The starting design was a 119-residue nanobody that sat against a DUF6924 domain-containing protein from Streptomyces, touching it with all three CDR loops and part of the framework.

Target sequence: MNALPAVVGRDEFDALVVRTDYHDDVSWRAVTAALAQPWGDRGDGRYAAGLHLLDDPAWAEAGVDDVVAAVRADENLAVVFLADKTTMRTAHHALLAVTTLTREECEDDEDHRRLTEFGRSFRTVPAGVHDIHANLSIGNLGFEEYAAQAHDEPEGIYRIS

Starting nanobody: EVQLVESGGGLVQPGRSLTLSCAASGFTSSSWFEGWYRQAPGKQRELVAAIAGSILIYADSVKGRFTISRDNAKNSIYLQMNSLRPEDTALYYCARGRGGYFRLFNRYWGQGTQVTVSS

Modelled complex:
Amino acid sequence: MNALPAVVGRDEFDALVVRTDYHDDVSWRAVTAALAQPWGDRGDGRYAAGLHLLDDPAWAEAGVDDVVAAVRADENLAVVFLADKTTMRTAHHALLAVTTLTREECEDDEDHRRLTEFGRSFRTVPAGVHDIHANLSIGNLGFEEYAAQAHDEPEGIYRIS
Amino acid sequence: EVQLVESGGGLVQPGRSLTLSCAASGFTSSSWFEGWYRQAPGKQRELVAAIAGSILIYADSVKGRFTISRDNAKNSIYLQMNSLRPEDTALYYCARGRGGYFRLFNRYWGQGTQVTVSS
Repeated sequence: MNALPAVVGRDEFDALVVRTDYHDDVSWRAVTAALAQPWGDRGDGRYAAGLHLLDDPAWAEAGVDDVVAAVRADENLAVVFLADKTTMRTAHHALLAVTTLTREECEDDEDHRRLTEFGRSFRTVPAGVHDIHANLSIGNLGFEEYAAQAHDEPEGIYRIS
Repeated sequence: EVQLVESGGGLVQPGRSLTLSCAASGFTSSSWFEGWYRQAPGKQRELVAAIAGSILIYADSVKGRFTISRDNAKNSIYLQMNSLRPEDTALYYCARGRGGYFRLFNRYWGQGTQVTVSS
């Protein structure tokens, strides 16, 4: 019996957000509204980016490791975002960005250590979700670069620059 | 056998426009992260623009001047380059890859098309 449902219907280009706290639908709607804001730079303005939301109580209270394990088979997913208790209870609604990086995807142990130097997760405001997802997916920036930027910010939260 | 073929480069005067094309063939999958990169003499290869579904990313130096687009029917991507500057001079490559953390070396690359902006 599966503790967590399968992720079904995600477009390979969509960012993935997993709701793990189900005690505050008002805050959740605020989070999803923030995530729906246009992002990117097309020269003629910003645009809405693809997003797959897992809004199913079966994910309630799921731990970070369980979520990562549930989505790790997707080789095209570089990061997953958790909308957890902290996301719902804080005014900034920061989501937890979690790397899906495995040691097997690294050149050696030193490479793995460098890529995880600032941890395997960091907080990001909702506006950062698409930026992080897109740049990691195309290999423009690494997870550790975003984690380092978050580390240097007030409250440890990545804010879009 | 997969192939990416760039075309449309050339020598142009500052302020003019060029359109680069990249045609993909031999690929069996339809879901790719695609982009244009460039390498100027003595510099490292850098991202110019990328597209994947609704994802669009541009380097700061080209925002407002360059536009990436995709024609799914032709399995091709394009780079419209307006208001070209001498610093845009470079060998331009298209690339195609799967998403994934920091694994750029598993991408497919074209041979490149030269863009030279000079008076």

Residues are numbered sequentially along each chain, not by an antibody scheme. CDR1 lay against the target's E12, F13, S137 and I138. CDR2 covered the target's helical A134, N135 and I138 and reached the loop around Y47, while CDR3 spread from the target's N76 to L101, L115 and the acidic E105, D111 and E144. All structures and binding changes described here are computational predictions, and none was observed in an experiment.

Trial 1 made S54G/L56I/Y101G. In CDR2, S54 had hydrogen-bonded to the target's G50 backbone, and L56 had rested on its Y47. In CDR3, Y101 had lain against target residues L101, L115, L136, G142 and F143 and hydrogen-bonded to E144. With these substitutions, the binder was predicted to bind less readily. It could not be placed reliably, so the loss of the tyrosine's broad contact is only a plausible cause.

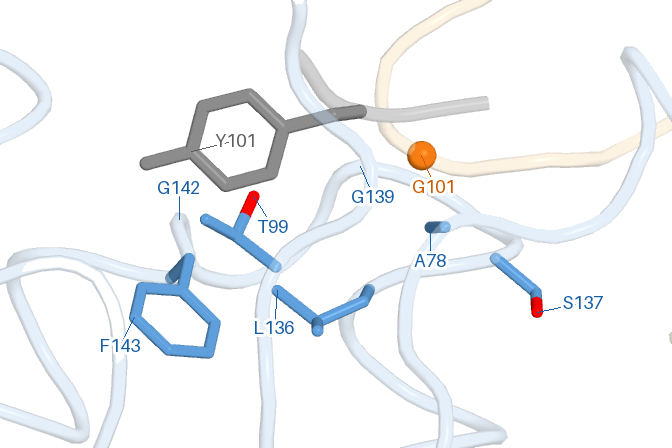
Y101G is shown near target L136, G142 and F143, with the old side chain gray, the new one orange and target residues blue. Throughout, dashed lines are the polar contacts of just the one model drawn; the text follows the consensus of the predictions, so the two can differ.

Trial 2 made F33A/G99S. F33 in CDR1 had touched the target's F13, S137 and I138, and the backbone of G99 in CDR3 had hydrogen-bonded to the target's N76. Introduced into the starting design, the pair produced a predicted gain in binding and was carried forward. The binder shifted, with A33 on the target's I138 and S99 grazing its E75 and N76. Binder R103 gained a salt bridge to target E144, while binder R98 lost one to target E12. Removing the bulky ring may have allowed a better fit, though neither substitution was tested alone.

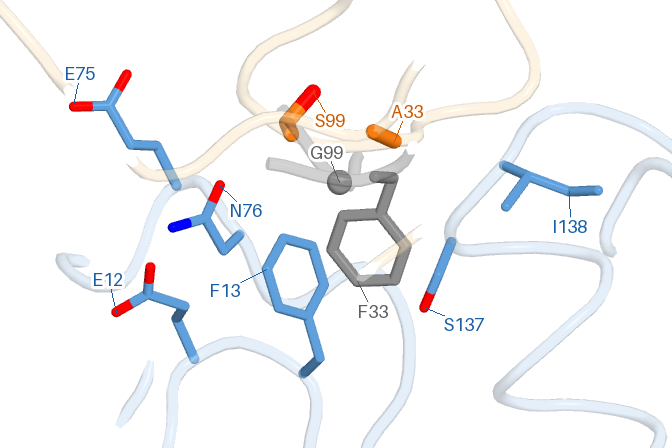
F33A/G99S is shown with target F13, E75, N76 and I138.

Trial 3 made S31L/L56D. S31 in CDR1 had hydrogen-bonded to the target's E12, and L56 had just reached its D44. The pair rendered the binder far less sticky in the prediction, and no dependable pose emerged. Leucine cannot make serine's side-chain hydrogen bond, and aspartate may have been repelled by the target's D44.

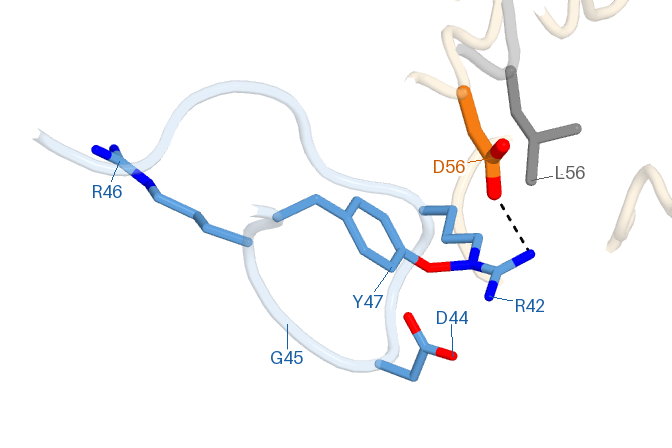
L56D is shown with target R42, D44, R46 and Y47.

Trial 4 made G53W/G100Q. G53 in CDR2 had brushed the target's F13, and G100 in CDR3 had held no lasting contact. Following these substitutions, predicted binding was greatly reduced. The placement was uncertain, but either larger side chain could have crowded the interface or disturbed a loop shape that glycine permitted.

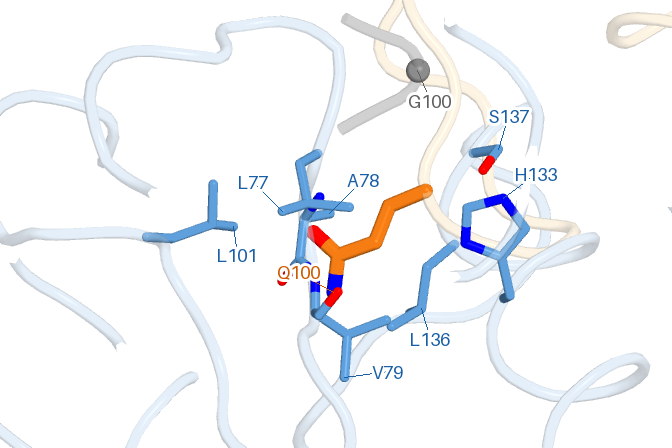
G100Q is laid onto the earlier design's pose, near target L77, A78, L101 and L136.

Trial 5 made Y58W/F105L. Y58 in CDR2 had lightly touched the target's D44, and F105 in CDR3 had leaned on its E107. When these went into the binder, computed affinity fell. The pose moved, W58 only skimmed target D41 to G43, and L105 found no steady partner. Binder R103 also let go of target D111 and L115, so the cost may have spread beyond the substituted sites.

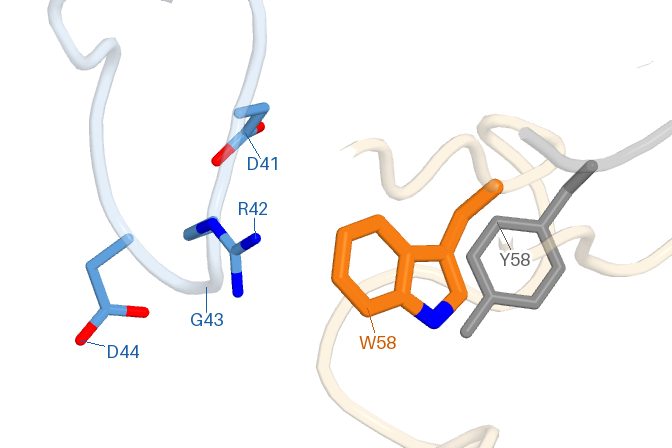
Y58W is shown with target D41, R42, G43 and D44.

Trial 6 made S99H/F105Y/R107V in CDR3. S99 had grazed the target's E75 and N76, F105 had touched its E107, and R107 had hydrogen-bonded to its I138 backbone. So altered, the binder was expected to bind less readily. H99 formed hydrogen bonds to the target backbone at E12 and N76, as did Y105 at E105, but V107 made no lasting contact. Losing the arginine's bond and its positive charge near an acidic target may have outweighed those additions.

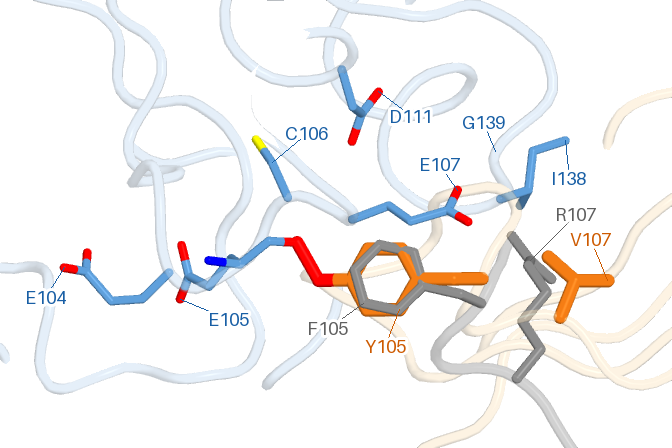
F105Y/R107V is shown with target E105, C106, E107 and I138.

Trial 7 made S99G/G100K/R103Y. S99 had met the target only lightly and G100 not steadily, whereas R103 had formed salt bridges with target D111 and E144. Introduced into the best design so far, the set produced a large gain in predicted binding and was kept.

K100 lay among target residues E75 to A78, T100 and L101, hydrogen-bonded to the backbones of R72 and T100, and formed a salt bridge with E105. The backbones of binder G99 and K100 paired with that of target E75. Y103 settled on target G139, L141 and G142 and hydrogen-bonded to E145. Lysine probably suited this site because its long hydrocarbon stem could pack while its charged tip met carbonyls and a carboxylate, although its share of the gain was not isolated.

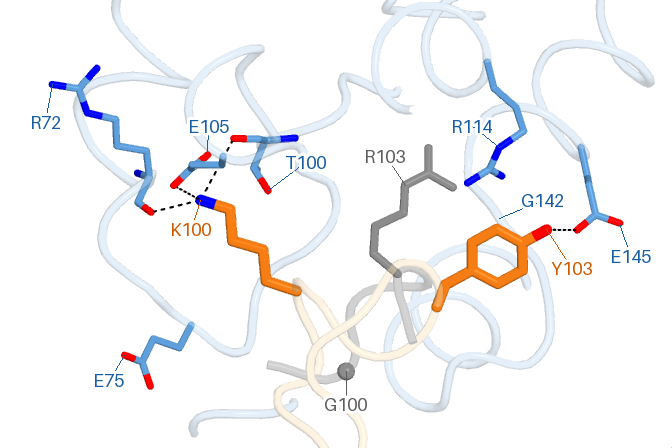
G100K/R103Y is shown with target R72, E75, T100, E105, G142 and E145.

Trial 8 made I57Y/G99S. I57 in CDR2 had rested on target W39, A134, N135 and I138, and G99 had bonded to target E75 and N76 through its backbone. The pair made the modelled binder stickier and was carried forward. Y57 lay on target I138 and N140. S99 kept the backbone bonds, packed against target N76 and S137, and hydrogen-bonded to the S137 backbone. Nearby, binder F102 gained target S137, and Y103 reached target L101 and D111. The serine hydroxyl may have braced CDR3, though the new tyrosine could also have contributed.

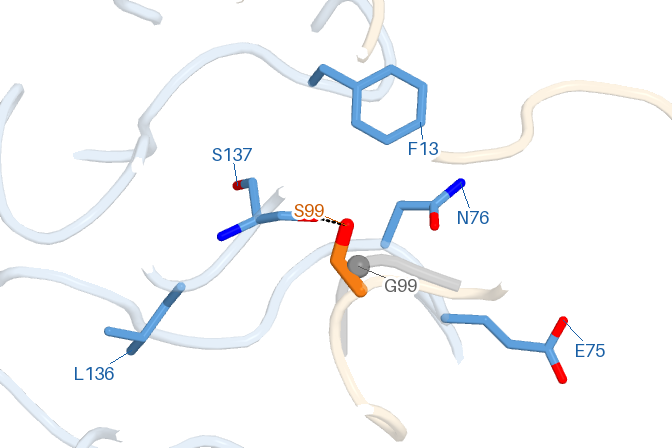
G99S is shown with target E75, N76 and S137.

Trial 9 made A52G/G53Q/K100L. A52 in CDR2 had sat on the target's F13, which G53 brushed, and K100 had held the target's R72 backbone and E105. Following these substitutions, predicted binding was sharply reduced, with no trustworthy pose. Leucine offers neither the charge nor the hydrogen-bonding tip of lysine, a likely cost, but the changes beside target F13 may also have mattered.

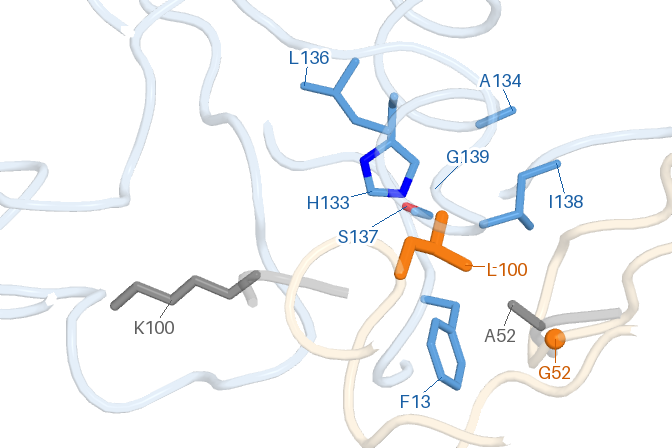
A52G/K100L is laid onto the earlier design's pose, near target F13, A134, L136 and S137.

Trial 10 made S54E/K100D. S54 had skimmed target A48 to G50, and K100 had paired with target E105. When both acids were put into the binder, computed affinity fell steeply. The complex could not be modelled with confidence. Charge repulsion is a reasonable inference, since aspartate replaced a positive residue close to the target's E75 and E105.

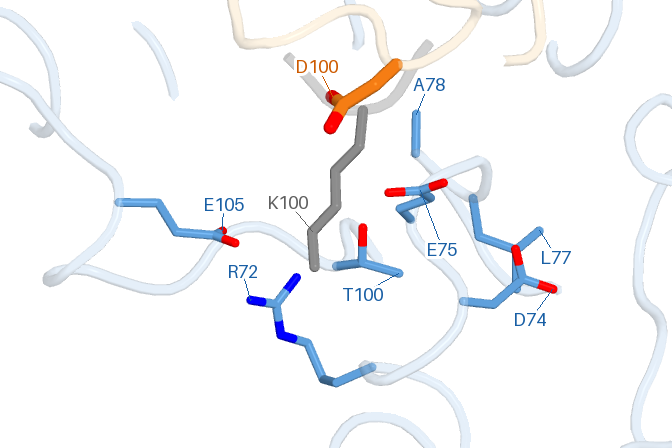
K100D is shown with target R72, D74, E75 and E105.

Trial 11 made G53M/K100I. G53 had lain at the edge of target F13, and K100, besides its polar bonds, had packed against target E75, T100 and L101. Carrying this pair, the binder was predicted to bind far less readily, and its position was unresolved. A branched hydrocarbon probably could not stand in for lysine, and methionine may have lacked room in CDR2.

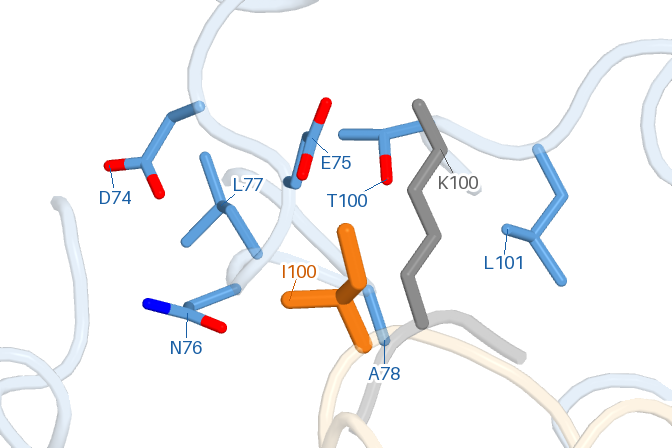
K100I is shown with target E75, A78, T100 and L101.

Trial 12 made S99G/L104S in CDR3. S99 had engaged target E75, N76 and S137, and L104 had touched target L101. Introduced into the best design so far, the pair produced a predicted loss in binding. G99 retained the backbone bonds but not the contact with target S137, and both S104 and its neighbor Y103 were off target L101. The missing hydroxyl, the thinner hydrophobic cover or both could account for this.

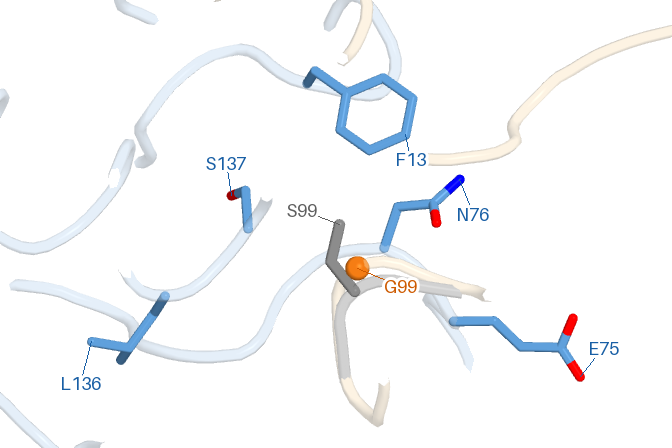
S99G is shown with target E75, N76 and S137.

Trial 13 made G53D/S54W/K100M. G53 and S54 had made glancing contact with target F13 and A48 to G50, respectively, while K100 had linked target R72 and E105. The set rendered the binder much less sticky in the model and left no reliable pose. Methionine approaches lysine in length but is uncharged, which suggests that the charge mattered, though the CDR2 substitutions confound that reading.

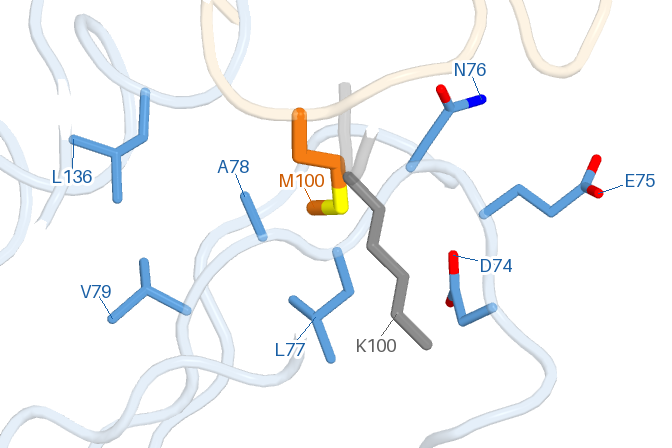
K100M is laid onto the earlier design's pose, near target E75, N76, L77 and A78.

Trial 14 made S31Q/G97I. S31 had hydrogen-bonded to target E12 and, through its backbone, to N76, which G97 in CDR3 just reached. Following these substitutions, modelled binding was reduced. Q31 still touched target E12 but no longer hydrogen-bonded to it, and I97 only grazed target N76 and S137 to G139. Binder F102 lost target S137 and I138, and Y103 lost target L101, so the added bulk may have nudged CDR3 away.

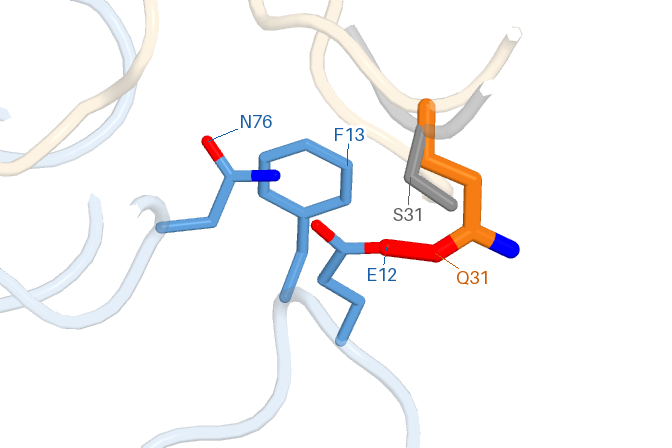
S31Q is shown with target E12, F13 and N76.

Trial 15 made I55R/L56V in CDR2. I55 had rested on the target's A134, and L56 had brushed its R46 and Y47. When these entered the binder, predicted affinity dropped greatly. The pose shifted, leaving R55 in faint contact with target D14 and A48 to G50, and V56 with target Y47. Binder A33 also left target F13. Replacing a hydrophobic contact with a long, charged side chain may have unseated this side of the interface.

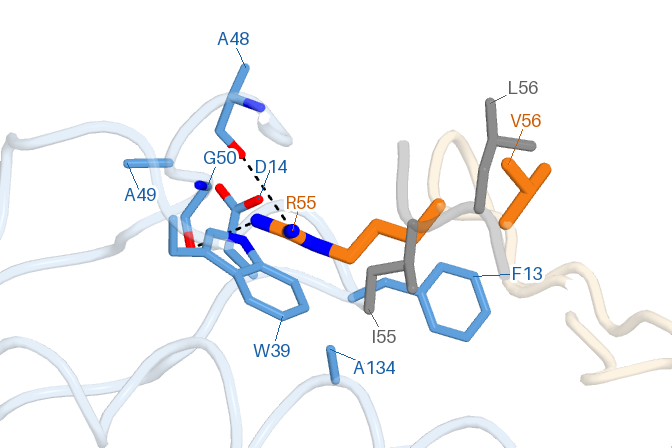
I55R/L56V is shown with target D14, A48, G50 and A134.

Trial 16 made A52L/L56V/Y57M. A52 had touched the target's F13, L56 had skirted its R46 and Y47, and Y57 had covered its I138 and N140. With this set, the binder was expected to bind far less readily. L52 met target F13 and S137, M57 met target W39, A134, N135 and I138, and V56 had no steady partner. Binder A33, F102 and Y103 lost target F13, S137 and L101, respectively. Leucine may have displaced its neighbors, but the contacts do not readily explain so large a loss.

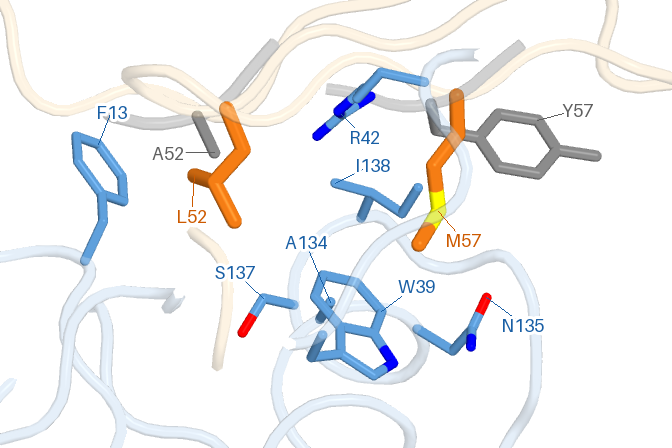
A52L/Y57M is shown with target F13, W39, A134, S137 and I138.

The best design overall was that of trial 8, which differed from the start by F33A/I57Y/G99S/G100K/R103Y. It was predicted to bind far better than the start, and its interface was modelled with confidence.

Final nanobody: EVQLVESGGGLVQPGRSLTLSCAASGFTSSSWAEGWYRQAPGKQRELVAAIAGSILYYADSVKGRFTISRDNAKNSIYLQMNSLRPEDTALYYCARGRSKYFYLFNRYWGQGTQVTVSS

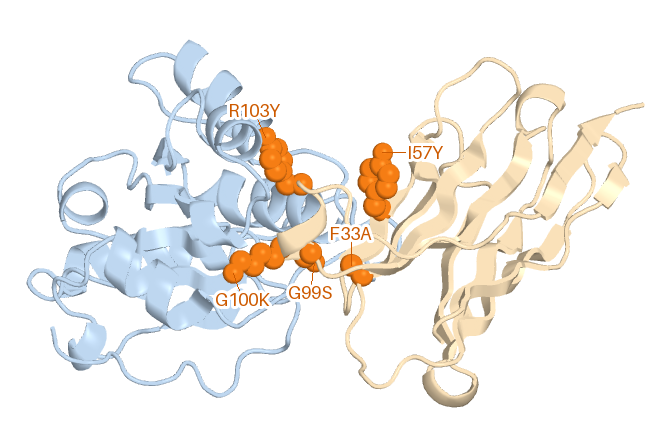
The final complex is shown with the target pale blue, the binder pale orange and the side chains that differ from the start as orange spheres.

Against this target, the predictions favored an interface carried by CDR3, with the caveat that every substitution was tested alongside others. They favored lysine at binder position 100, reaching target E105 and the R72 backbone, and a small residue at 99, probably best as serine, to pair with target E75, N76 and S137. Aromatic or hydrophobic side chains at binder positions 101 to 104 covered target L101, L115 and I138. In support, the preferred binder had serine at 31 for target E12, alanines at 33 and 52 against target F13, isoleucine at 55 on target A134, and tyrosine at 57 over target I138 and N140.

The predictions disfavored every variant that replaced the binder's K100 or G53, and those that put acids or arginine into positions 53 to 56 or added bulk at 31, 52 or 97. They favored keeping side chains small beside the target's F13 and N76, with a positive charge directed at its E105.